Interviewer: What surface does this 83-residue minibinder cover on its target, a cytoplasmic protein or one domain of it?

The target sequence: MRDLDAVFAALAKSTFRRRFALGMREGRYLREKGVETVIAQAHVLIGKRLAPEVPANDGKQTPFRGHPVFIAQHATATCCRACLAKWHGIAAGKTLDEAERRHVVDAIERWLRAQPLPMASAPAHENPQRELPF

The starting binder: MLRFHLRIVSLDEEINVPEDVSSKDPNDEETLRAFYDYLERRFGENGDLPGLPTFEDFKEQIKNGRVLFFVDDLLYEVTVKDE

Modelled complex:
Amino acid sequence: MRDLDAVFAALAKSTFRRRFALGMREGRYLREKGVETVIAQAHVLIGKRLAPEVPANDGKQTPFRGHPVFIAQHATATCCRACLAKWHGIAAGKTLDEAERRHVVDAIERWLRAQPLPMASAPAHENPQRELPF
Amino acid sequence: MLRFHLRIVSLDEEINVPEDVSSKDPNDEETLRAFYDYLERRFGENGDLPGLPTFEDFKEQIKNGRVLFFVDDLLYEVTVKDE
């Protein structure tokens, strides 16, 4: 299993992986649920969709939209077993063990925590740091 | 005949889907819309702000075999099975 700092350094060089960002709907979901809740959901989703020796969808791709974890998986190359082998050094052909599952979720968490989250309805001109002098 | 199945993954329980939305052709958009509207009715009042995917994302995900979404702390799964 590769060190996450090394993995993120490699991801930063990939034009494909660098382009993934949360959409408005996924960003709102992450803000309103909170990152801790979404990380708990990541553990469940990874365990169901990615961890099995032969994933239930016959190796079908992680969705590109719908949940912030799905976006993070594409951005961190944790979206399929082939990507785990190539980018993270996690072999295909066996069920992910606990350390491997934690590594995958740690990559997802790191990416999610680095994402900017827009304010729901607070316009930029209402920012207290930008208030004009009286 | 193809049928939609709805399951609570976290509890390992199947939910009985009304016959009028479960036993139609899931490749037909009208059928997909009817089932999706059922999901919105069932979960929209009691569910998380927007745990369900959009209808367009639902259509794409169901073509790939299943849809997974959270309502509160529970993970739900929709599949299509030939019965």
């Amino acid at each position: 299993m590769r060190d996450l700092d090394a993995v993120f350094a490699a991801l930063a060089k990939s034009t494909f992986r660098r382009r993934f960002a949360l959409g408005m709907r996924e960003g709102r979901y992450l803000r309103e649920k909170g990152v801790e809740t979404v990380i708990a959901q990541a553990h469940v989703l990874i365990g169901k969709r990615l961890a099995p020796e032969v994933p239930a969808n016959d190796g079908k791709q992680t969705p590109f939209r719908g949940h912030p974890v799905f976006i993070a998986q594409h951005a961190t190359a944790t979206c399929c077993r082939a990507c785990l082998a190539k980018w993270h050094g996690i072999a295909a052909g066996k069920t992910l063990d606990e350390a491997e599952r934690r590594h995958v979720v740690d990559a997802i968490e790191r990416w999610l925590r680095a994402q900017p989250l827009p304010m729901a309805s607070a316009p930029a001109h209402e920012n207290p740091q930008r208030e004009l002098p009286f | 005949m193809l049928r939609f199945h709805l399951r609570i993954v976290s509890l390992d329980e199947e939910i009985n889907v009304p016959e009028d939305v479960s036993s139609k052709d899931p490749n037909d958009e009208e059928t997909l819309r009817a089932f999706y509207d059922y999901l919105e009715r069932r979960f929209g009042e009691n569910g998380d702000l927007p745990g369900l995917p959009t209808f367009e994302d639902f259509k794409e995900q169901i073509k790939n075999g299943r849809v997974l979404f959270f309502v509160d702390d529970l993970l739900y799964e929709v599949t299509v099975k030939d019965e």

Designer: A patch of helices and loops, rich in arginine and lysine, with hydrophobic side chains among them. All structures and outcomes here are computed, not measured by experiment.

Interviewer: The starting binder is our reference until something beats it. Is the P50S+L52I+D72I variant predicted to bind more tightly?

Designer: No, predicted binding is weaker. These binder loop edits remove a rigid proline, reshape a leucine and replace an acid with a hydrophobic group. Neither design is placed reliably on the target, so the comparison is uncertain and contacts cannot explain it.

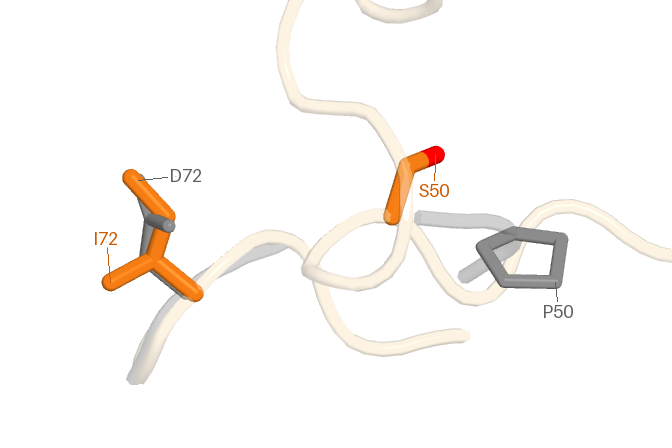
P50S and D72I, with no target residue near enough to draw; close-ups show old side chains gray, new ones orange and target residues blue. In every panel, a dashed line is a polar contact in that particular model; only those that persist from model to model count as bonds in the text.

Interviewer: How is binding affected by L49I+D57G+L68E?

Designer: Negatively, in the prediction, though again neither design has a trustworthy placement. Besides reshaping a loop leucine, this step puts glycine in the binder's third helix and a charge on its third strand. Either could unsettle the fold.

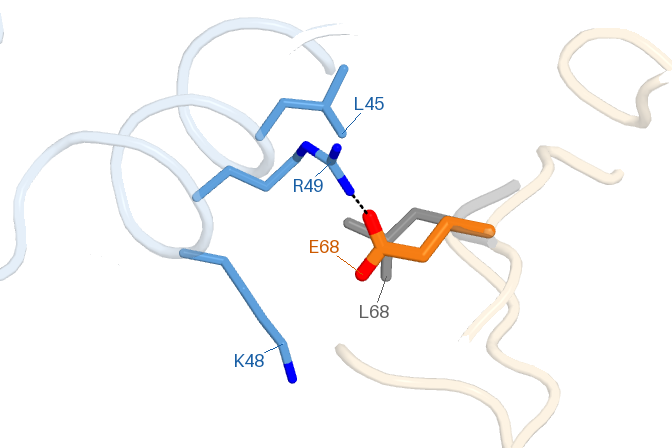
L68E with target L45, K48 and R49.

Interviewer: Would M1G+Q61N+R66Q make a stronger or weaker binder?

Designer: Much stronger, as modelled, and it becomes the reference. A credible interface appears. Binder N61, in the third helix, hydrogen-bonds to the backbone of target R65. Binder Q66, in a loop, lies against target K60 and hydrogen-bonds to target R49 and the backbone of target Q61. Binder G1 makes no lasting contact. Removing an arginine plausibly eases repulsion from this basic patch, but no edit is isolated.

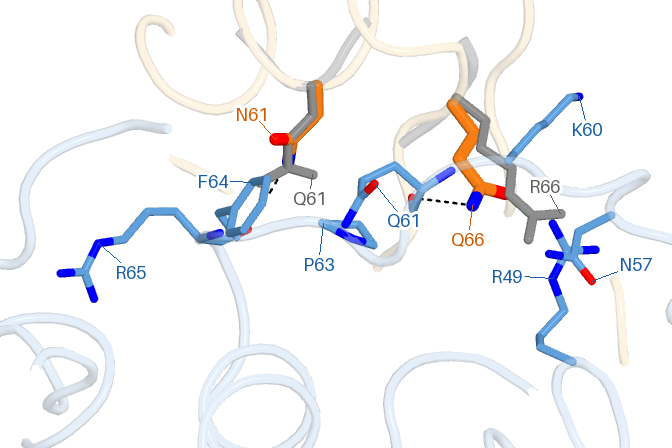
R66Q and Q61N with target residues including R49, K60, Q61 and R65.

Interviewer: Give a verdict on F4M+E13L+D20E: tighter, looser or the same?

Designer: Looser, by prediction. These positions, in the binder's first two strands and first helix, have no regular target contact before or after. Elsewhere, binder F70 gains contact with target L45, and binder L75 with target V44, while hydrogen bonds from binder Q66 to target Q61 and binder D72 to target Q41 disappear. That suggests an indirect shift in seating.

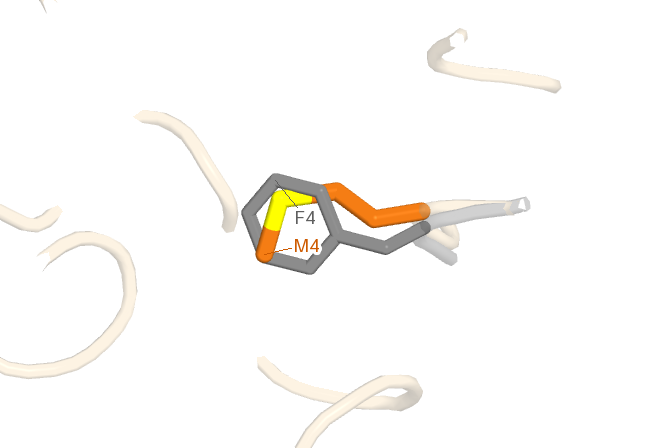
F4M, with no target residue within drawing range.

Interviewer: What does N61T+E77Q do to affinity?

Designer: It sharply reduces predicted affinity. Binder N61's bond to the target R65 backbone goes, as does the salt bridge from binder E77, on the fourth strand, to target R49. Neither replacement holds a contact, and binder Q66 also loses its hold on target K60 and Q61. Threonine branches close to the backbone and glutamine lacks the charge, so either could be responsible.

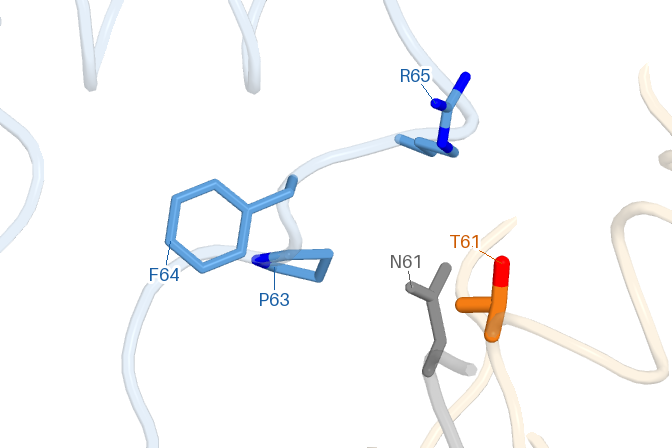
N61T with target P63, F64 and R65.

Interviewer: Summarise the binding consequence of S10H+L52M+F70M.

Designer: Greatly reduced binding is predicted, with no dependable placement. In the reference, binder F70, on the third strand, nestles against target Q41, V44 and H67. In the binder's loops, S10 grazes target K48 and the L52 backbone hydrogen-bonds to target R25. Flexible methionine may substitute poorly for a flat ring, though the other edits could contribute.

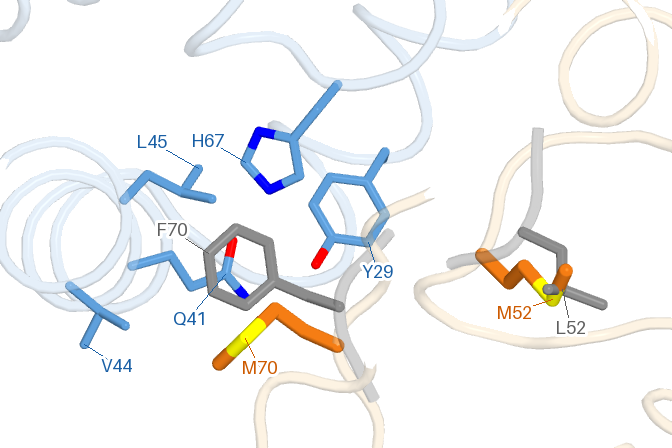
F70M and L52M with target Y29, Q41, V44, L45 and H67.

Interviewer: Does the L75I+E77Q variant bind more tightly than the reference?

Designer: No, computed binding is far weaker, and the docking becomes uncertain. Both edits lie on the binder's fourth strand, where L75 rests on target L45 and R49, and E77 pairs with that same arginine. Moving the leucine's branch and neutralising the acid may undermine packing and charge attraction together.

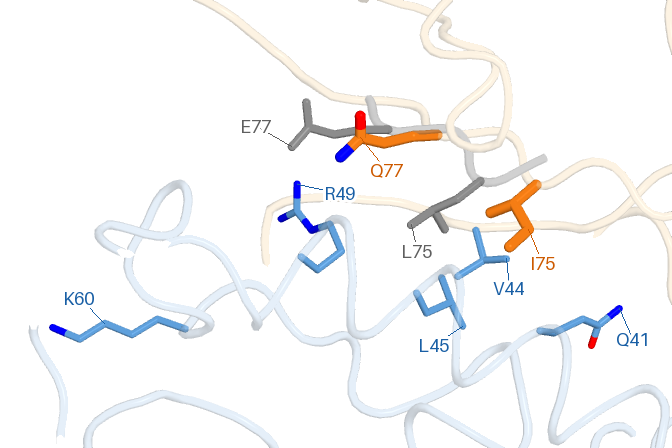
L75I and E77Q with target residues including V44, L45 and R49.

Interviewer: How does P50K+G65A+F70P affect binding?

Designer: Very negatively, in the model, leaving no reliable interface. In the reference's loops, P50 leans on target Y29 and G65 skims target K60. Proline at binder position 70 removes the aromatic ring and a backbone hydrogen-bond donor useful for strand pairing, while lysine adds charge near a basic surface. Both are plausible costs.

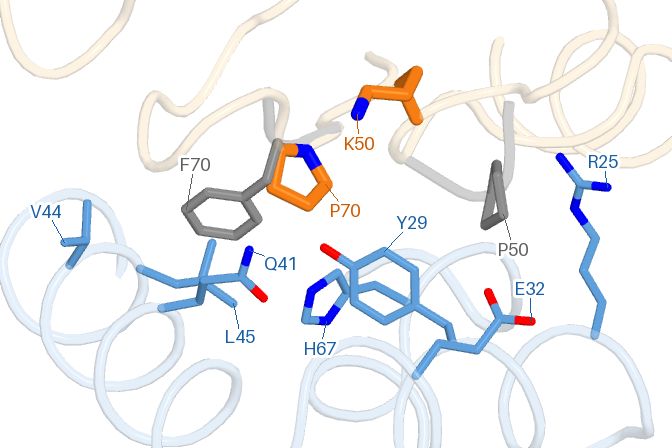
F70P and P50K with target residues including Y29, Q41, V44 and H67.

Interviewer: With S22A+E40R, would you call the binder stronger or weaker?

Designer: Stronger, as predicted, so both edits enter the reference. They sit in the binder's first and second helices, and neither engages the target before or after. Binder T54 even loses its contact with target R25, so the contacts don't explain the gain. Alanine favours helices and might steady the fold.

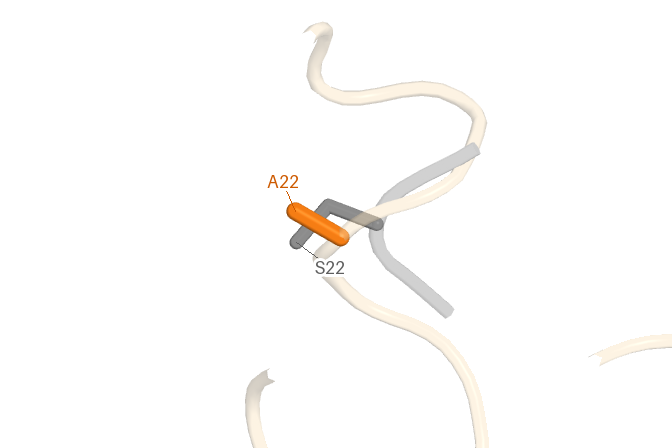
S22A, with no target residue close enough to show.

Interviewer: Tighter, looser or the same with Q66N+L68V?

Designer: Looser, the prediction says. Binder N66 keeps the hydrogen bonds to target R49 and the target Q61 backbone, and adds contact with target P63. On the binder's third strand, L68 touches target P63 and the target's own F70; valine keeps the latter but trades P63 for target R49. Both side chains shorten, so the fit may be less snug despite the surviving bonds.

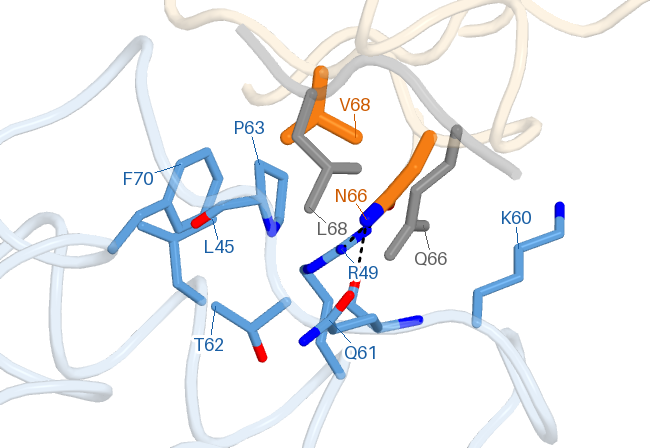
Q66N and L68V with target residues including R49, Q61, P63 and F70.

Interviewer: What happens to affinity with I8N+E13L?

Designer: Predicted affinity rises, and this becomes the reference. Neither position, on the binder's first and second strands, has a persistent target contact in either form, so the interface offers no explanation. E13L also appears in an earlier losing combination, but its different companions there prevent us from crediting I8N alone.

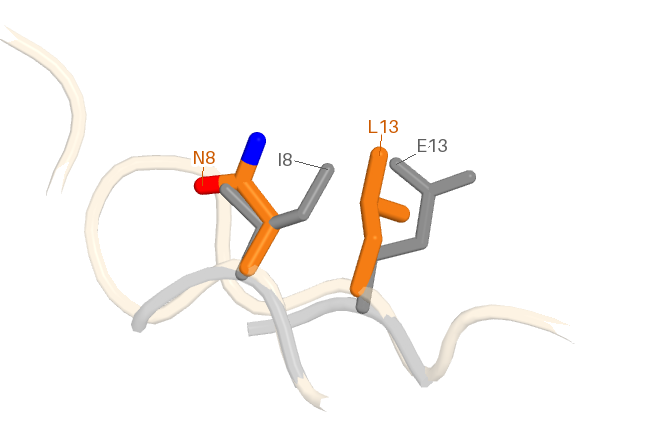
I8N and E13L, with no target residue near enough to draw.

Interviewer: Sum up what F4M+D20E+E45K means for binding.

Designer: Much reduced binding, as computed, with no settled placement. None of these binder positions holds on to the target in the reference. F4M and D20E again occur in a losing step, possibly by disturbing the fold, but the charge reversal at loop position 45 could also matter.

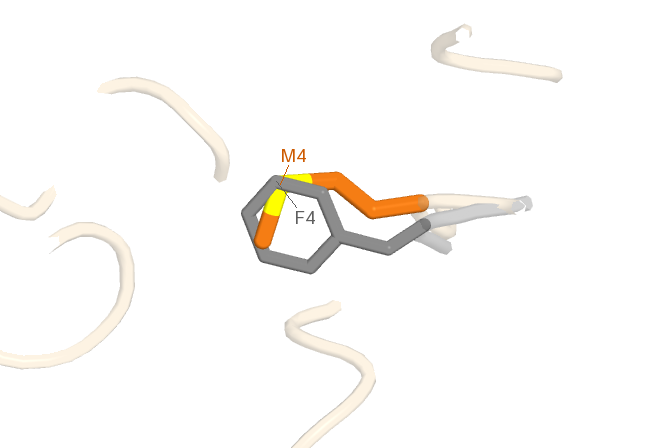
F4M, with no target residue close enough to appear.

Interviewer: Is F70R+D72H+E77K expected to bind more tightly?

Designer: No, it is expected to bind far more weakly, and its position becomes unclear. The step alters binder F70, whose ring meets target Q41, V44 and H67; binder D72, whose backbone bonds to target Q41; and binder E77, the partner of target R49. Arginine probably suits the ring's site poorly, and lysine could turn attraction to R49 into repulsion.

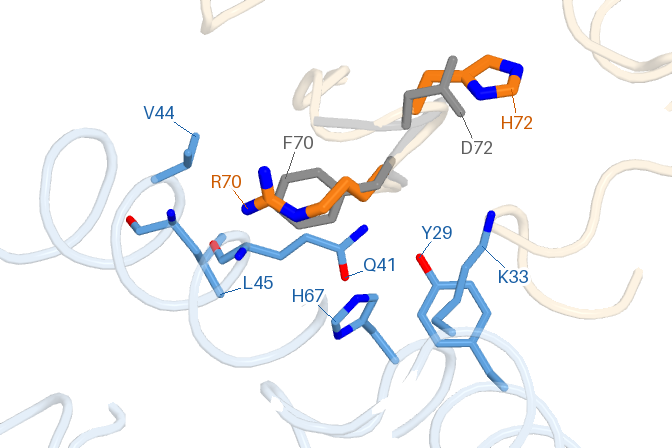
F70R and D72H with target residues including K33, Q41, V44 and H67.

Interviewer: How is binding affected by L49K+P53K+N64S?

Designer: Very negatively, by prediction, and no convincing complex remains. In the reference, binder loop residue P53 sits against target G66, while binder L49 and N64 only brush target R25 and Q61, respectively. Losing proline may loosen the loop, and the added lysines may be unwelcome near target arginines.

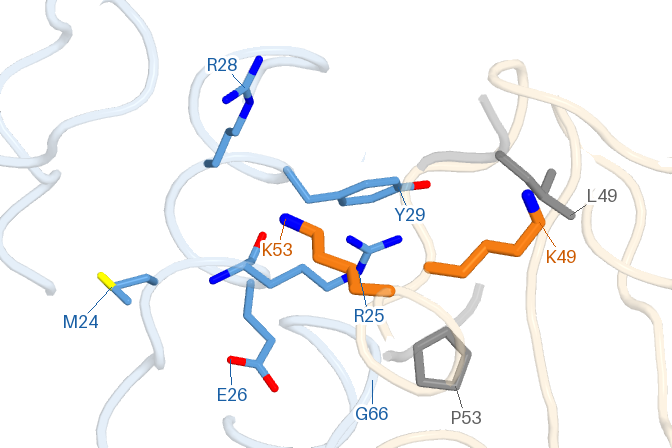
P53K and L49K with target residues including R25, R28, Y29 and G66.

Interviewer: Would S10T+L11K+N16V give a stronger or weaker binder?

Designer: Weaker, as modelled. Among these binder loop positions, 10 grazes target V44 and K48 with either side chain, and 11 and 16 stay unengaged. Elsewhere, binder R7 approaches the like-charged target R49, and binder N61 loses its bond to target R65. Those changes may outweigh a new hydrogen bond from the binder N64 backbone to target N57.

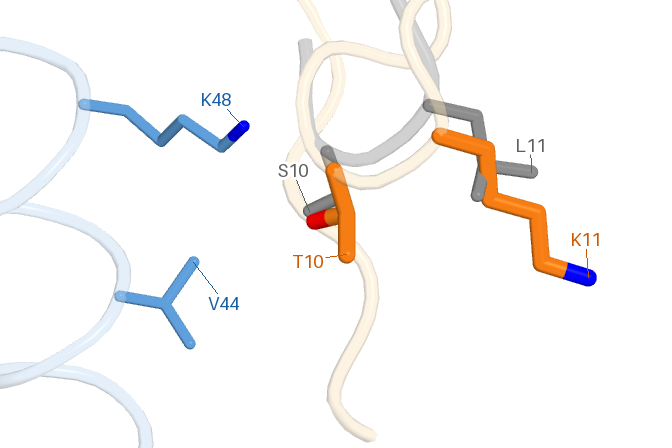
S10T and L11K with target V44 and K48.

Interviewer: Your verdict on L11K+N16E?

Designer: About the same predicted binding, so the reference stays. Neither binder loop position makes a stable target contact before or after. They seem to tolerate this pair of charges, which suggests L11K alone does not account for the previous loss.

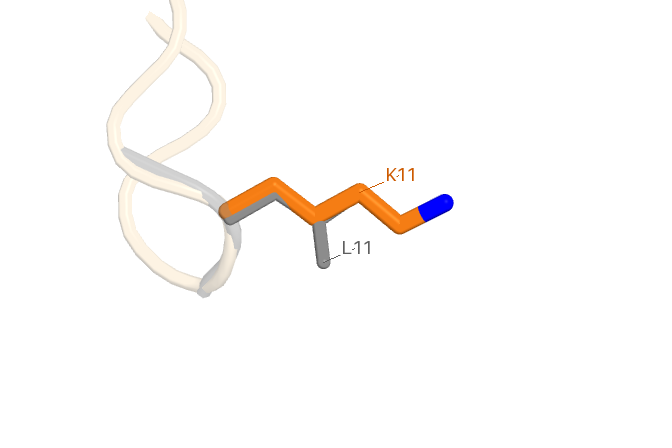
L11K, with no target residue within drawing range.

Interviewer: What does N61E+L68E do to affinity?

Designer: It reduces computed affinity greatly, and the binder has no assured placement. Acids might seem apt for a basic target, but binder N61 bonds to the backbone of target R65, not its charged tip, and binder L68 lies on nonpolar target P63 and F70. Burying glutamate there would probably cost hydration with little return.

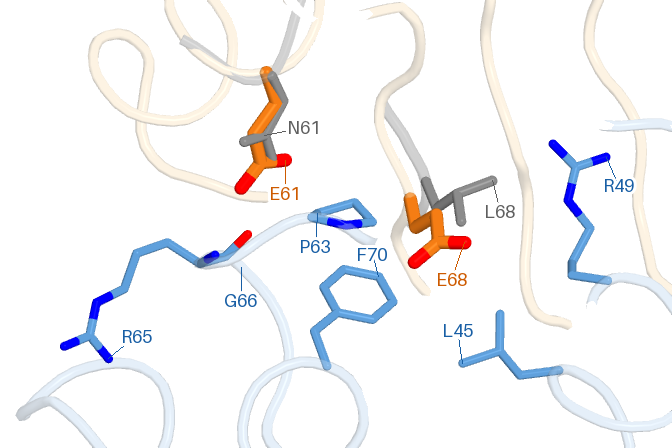
L68E and N61E with target residues including P63, R65 and F70.

Interviewer: Summarise the effect of S10D+D72S+E77K on binding.

Designer: Severely reduced binding is predicted, with the arrangement unresolved. In the reference, binder S10 only skims target V44 and K48, and binder D72 bonds to target Q41 through backbone atoms that serine also has. Reversing binder E77's charge beside target R49 is therefore the natural suspect, though it is not isolated.

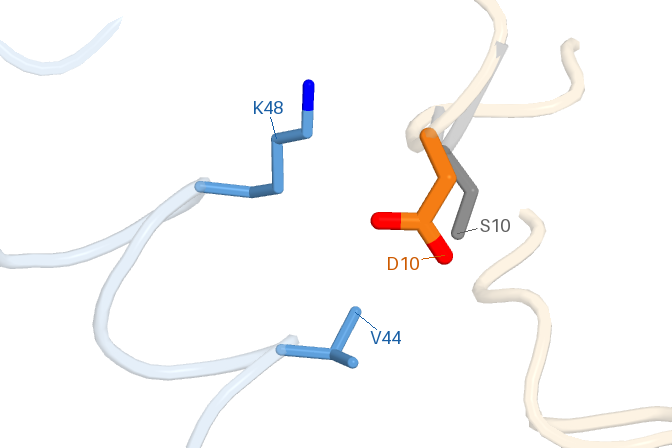
S10D with target V44 and K48.

Interviewer: Does S10T+D57A+L75V bind more tightly than the reference?

Designer: No, modelled binding is far weaker, without a reliable docking. Binder D57, in the third helix, lies near the like-charged target E26 but also rests against target R65, so alanine may sacrifice packing while relieving repulsion. Valine may fall short of target L45 and R49, which binder L75 reaches. Binder S10 has only glancing contacts to lose.

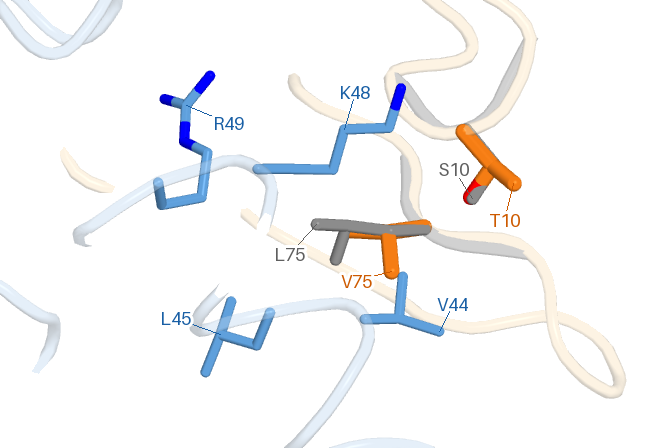
L75V and S10T with target V44, L45, K48 and R49.

Interviewer: Which design comes out best overall?

Designer: The one carrying M1G+I8N+E13L+S22A+E40R+Q61N+R66Q. It is predicted to bind far better than the start, with a confidently modelled interface.

Its sequence: GLRFHLRNVSLDLEINVPEDVASKDPNDEETLRAFYDYLRRRFGENGDLPGLPTFEDFKENIKNGQVLFFVDDLLYEVTVKDE

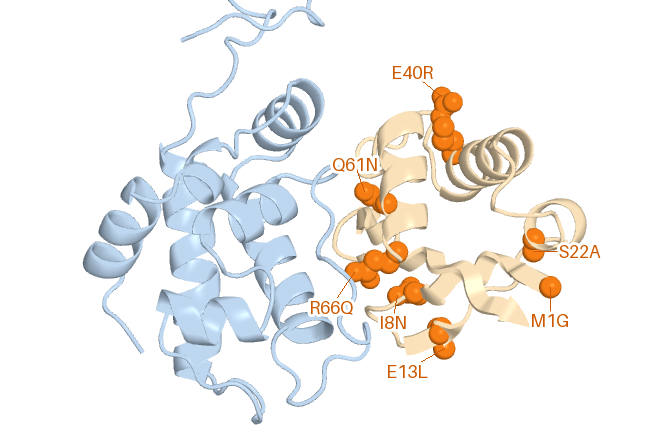
The final complex, with the target pale blue, the binder pale orange and side chains that differ from the start as orange spheres.

Interviewer: What does this target want from a binder?

Designer: The predictions favour neutral amides at binder positions 61 and 66: asparagine for the target R65 backbone, and glutamine for target R49, K60 and Q61. They favour a hydrophobic strand face, with binder L68 on target P63 and F70, binder F70 on target Q41, V44 and H67, and binder L75 on target L45 and R49. Beside it, binder E77 supplies an acid for target R49; every step that removes this charge fares much worse.

The binder's loops complete the modelled interface. V9, P50, P53 and T54 meet target K48, Y29, G66 and R25, respectively, while the backbones of binder L52 and D72 bond to target R25 and Q41.

Because the edits come in groups, advice on single positions remains inference. Still, the predictions argue against adding positive charge facing this basic surface, putting acids on its nonpolar spots, and shortening or reshaping the binder's hydrophobic strand contacts.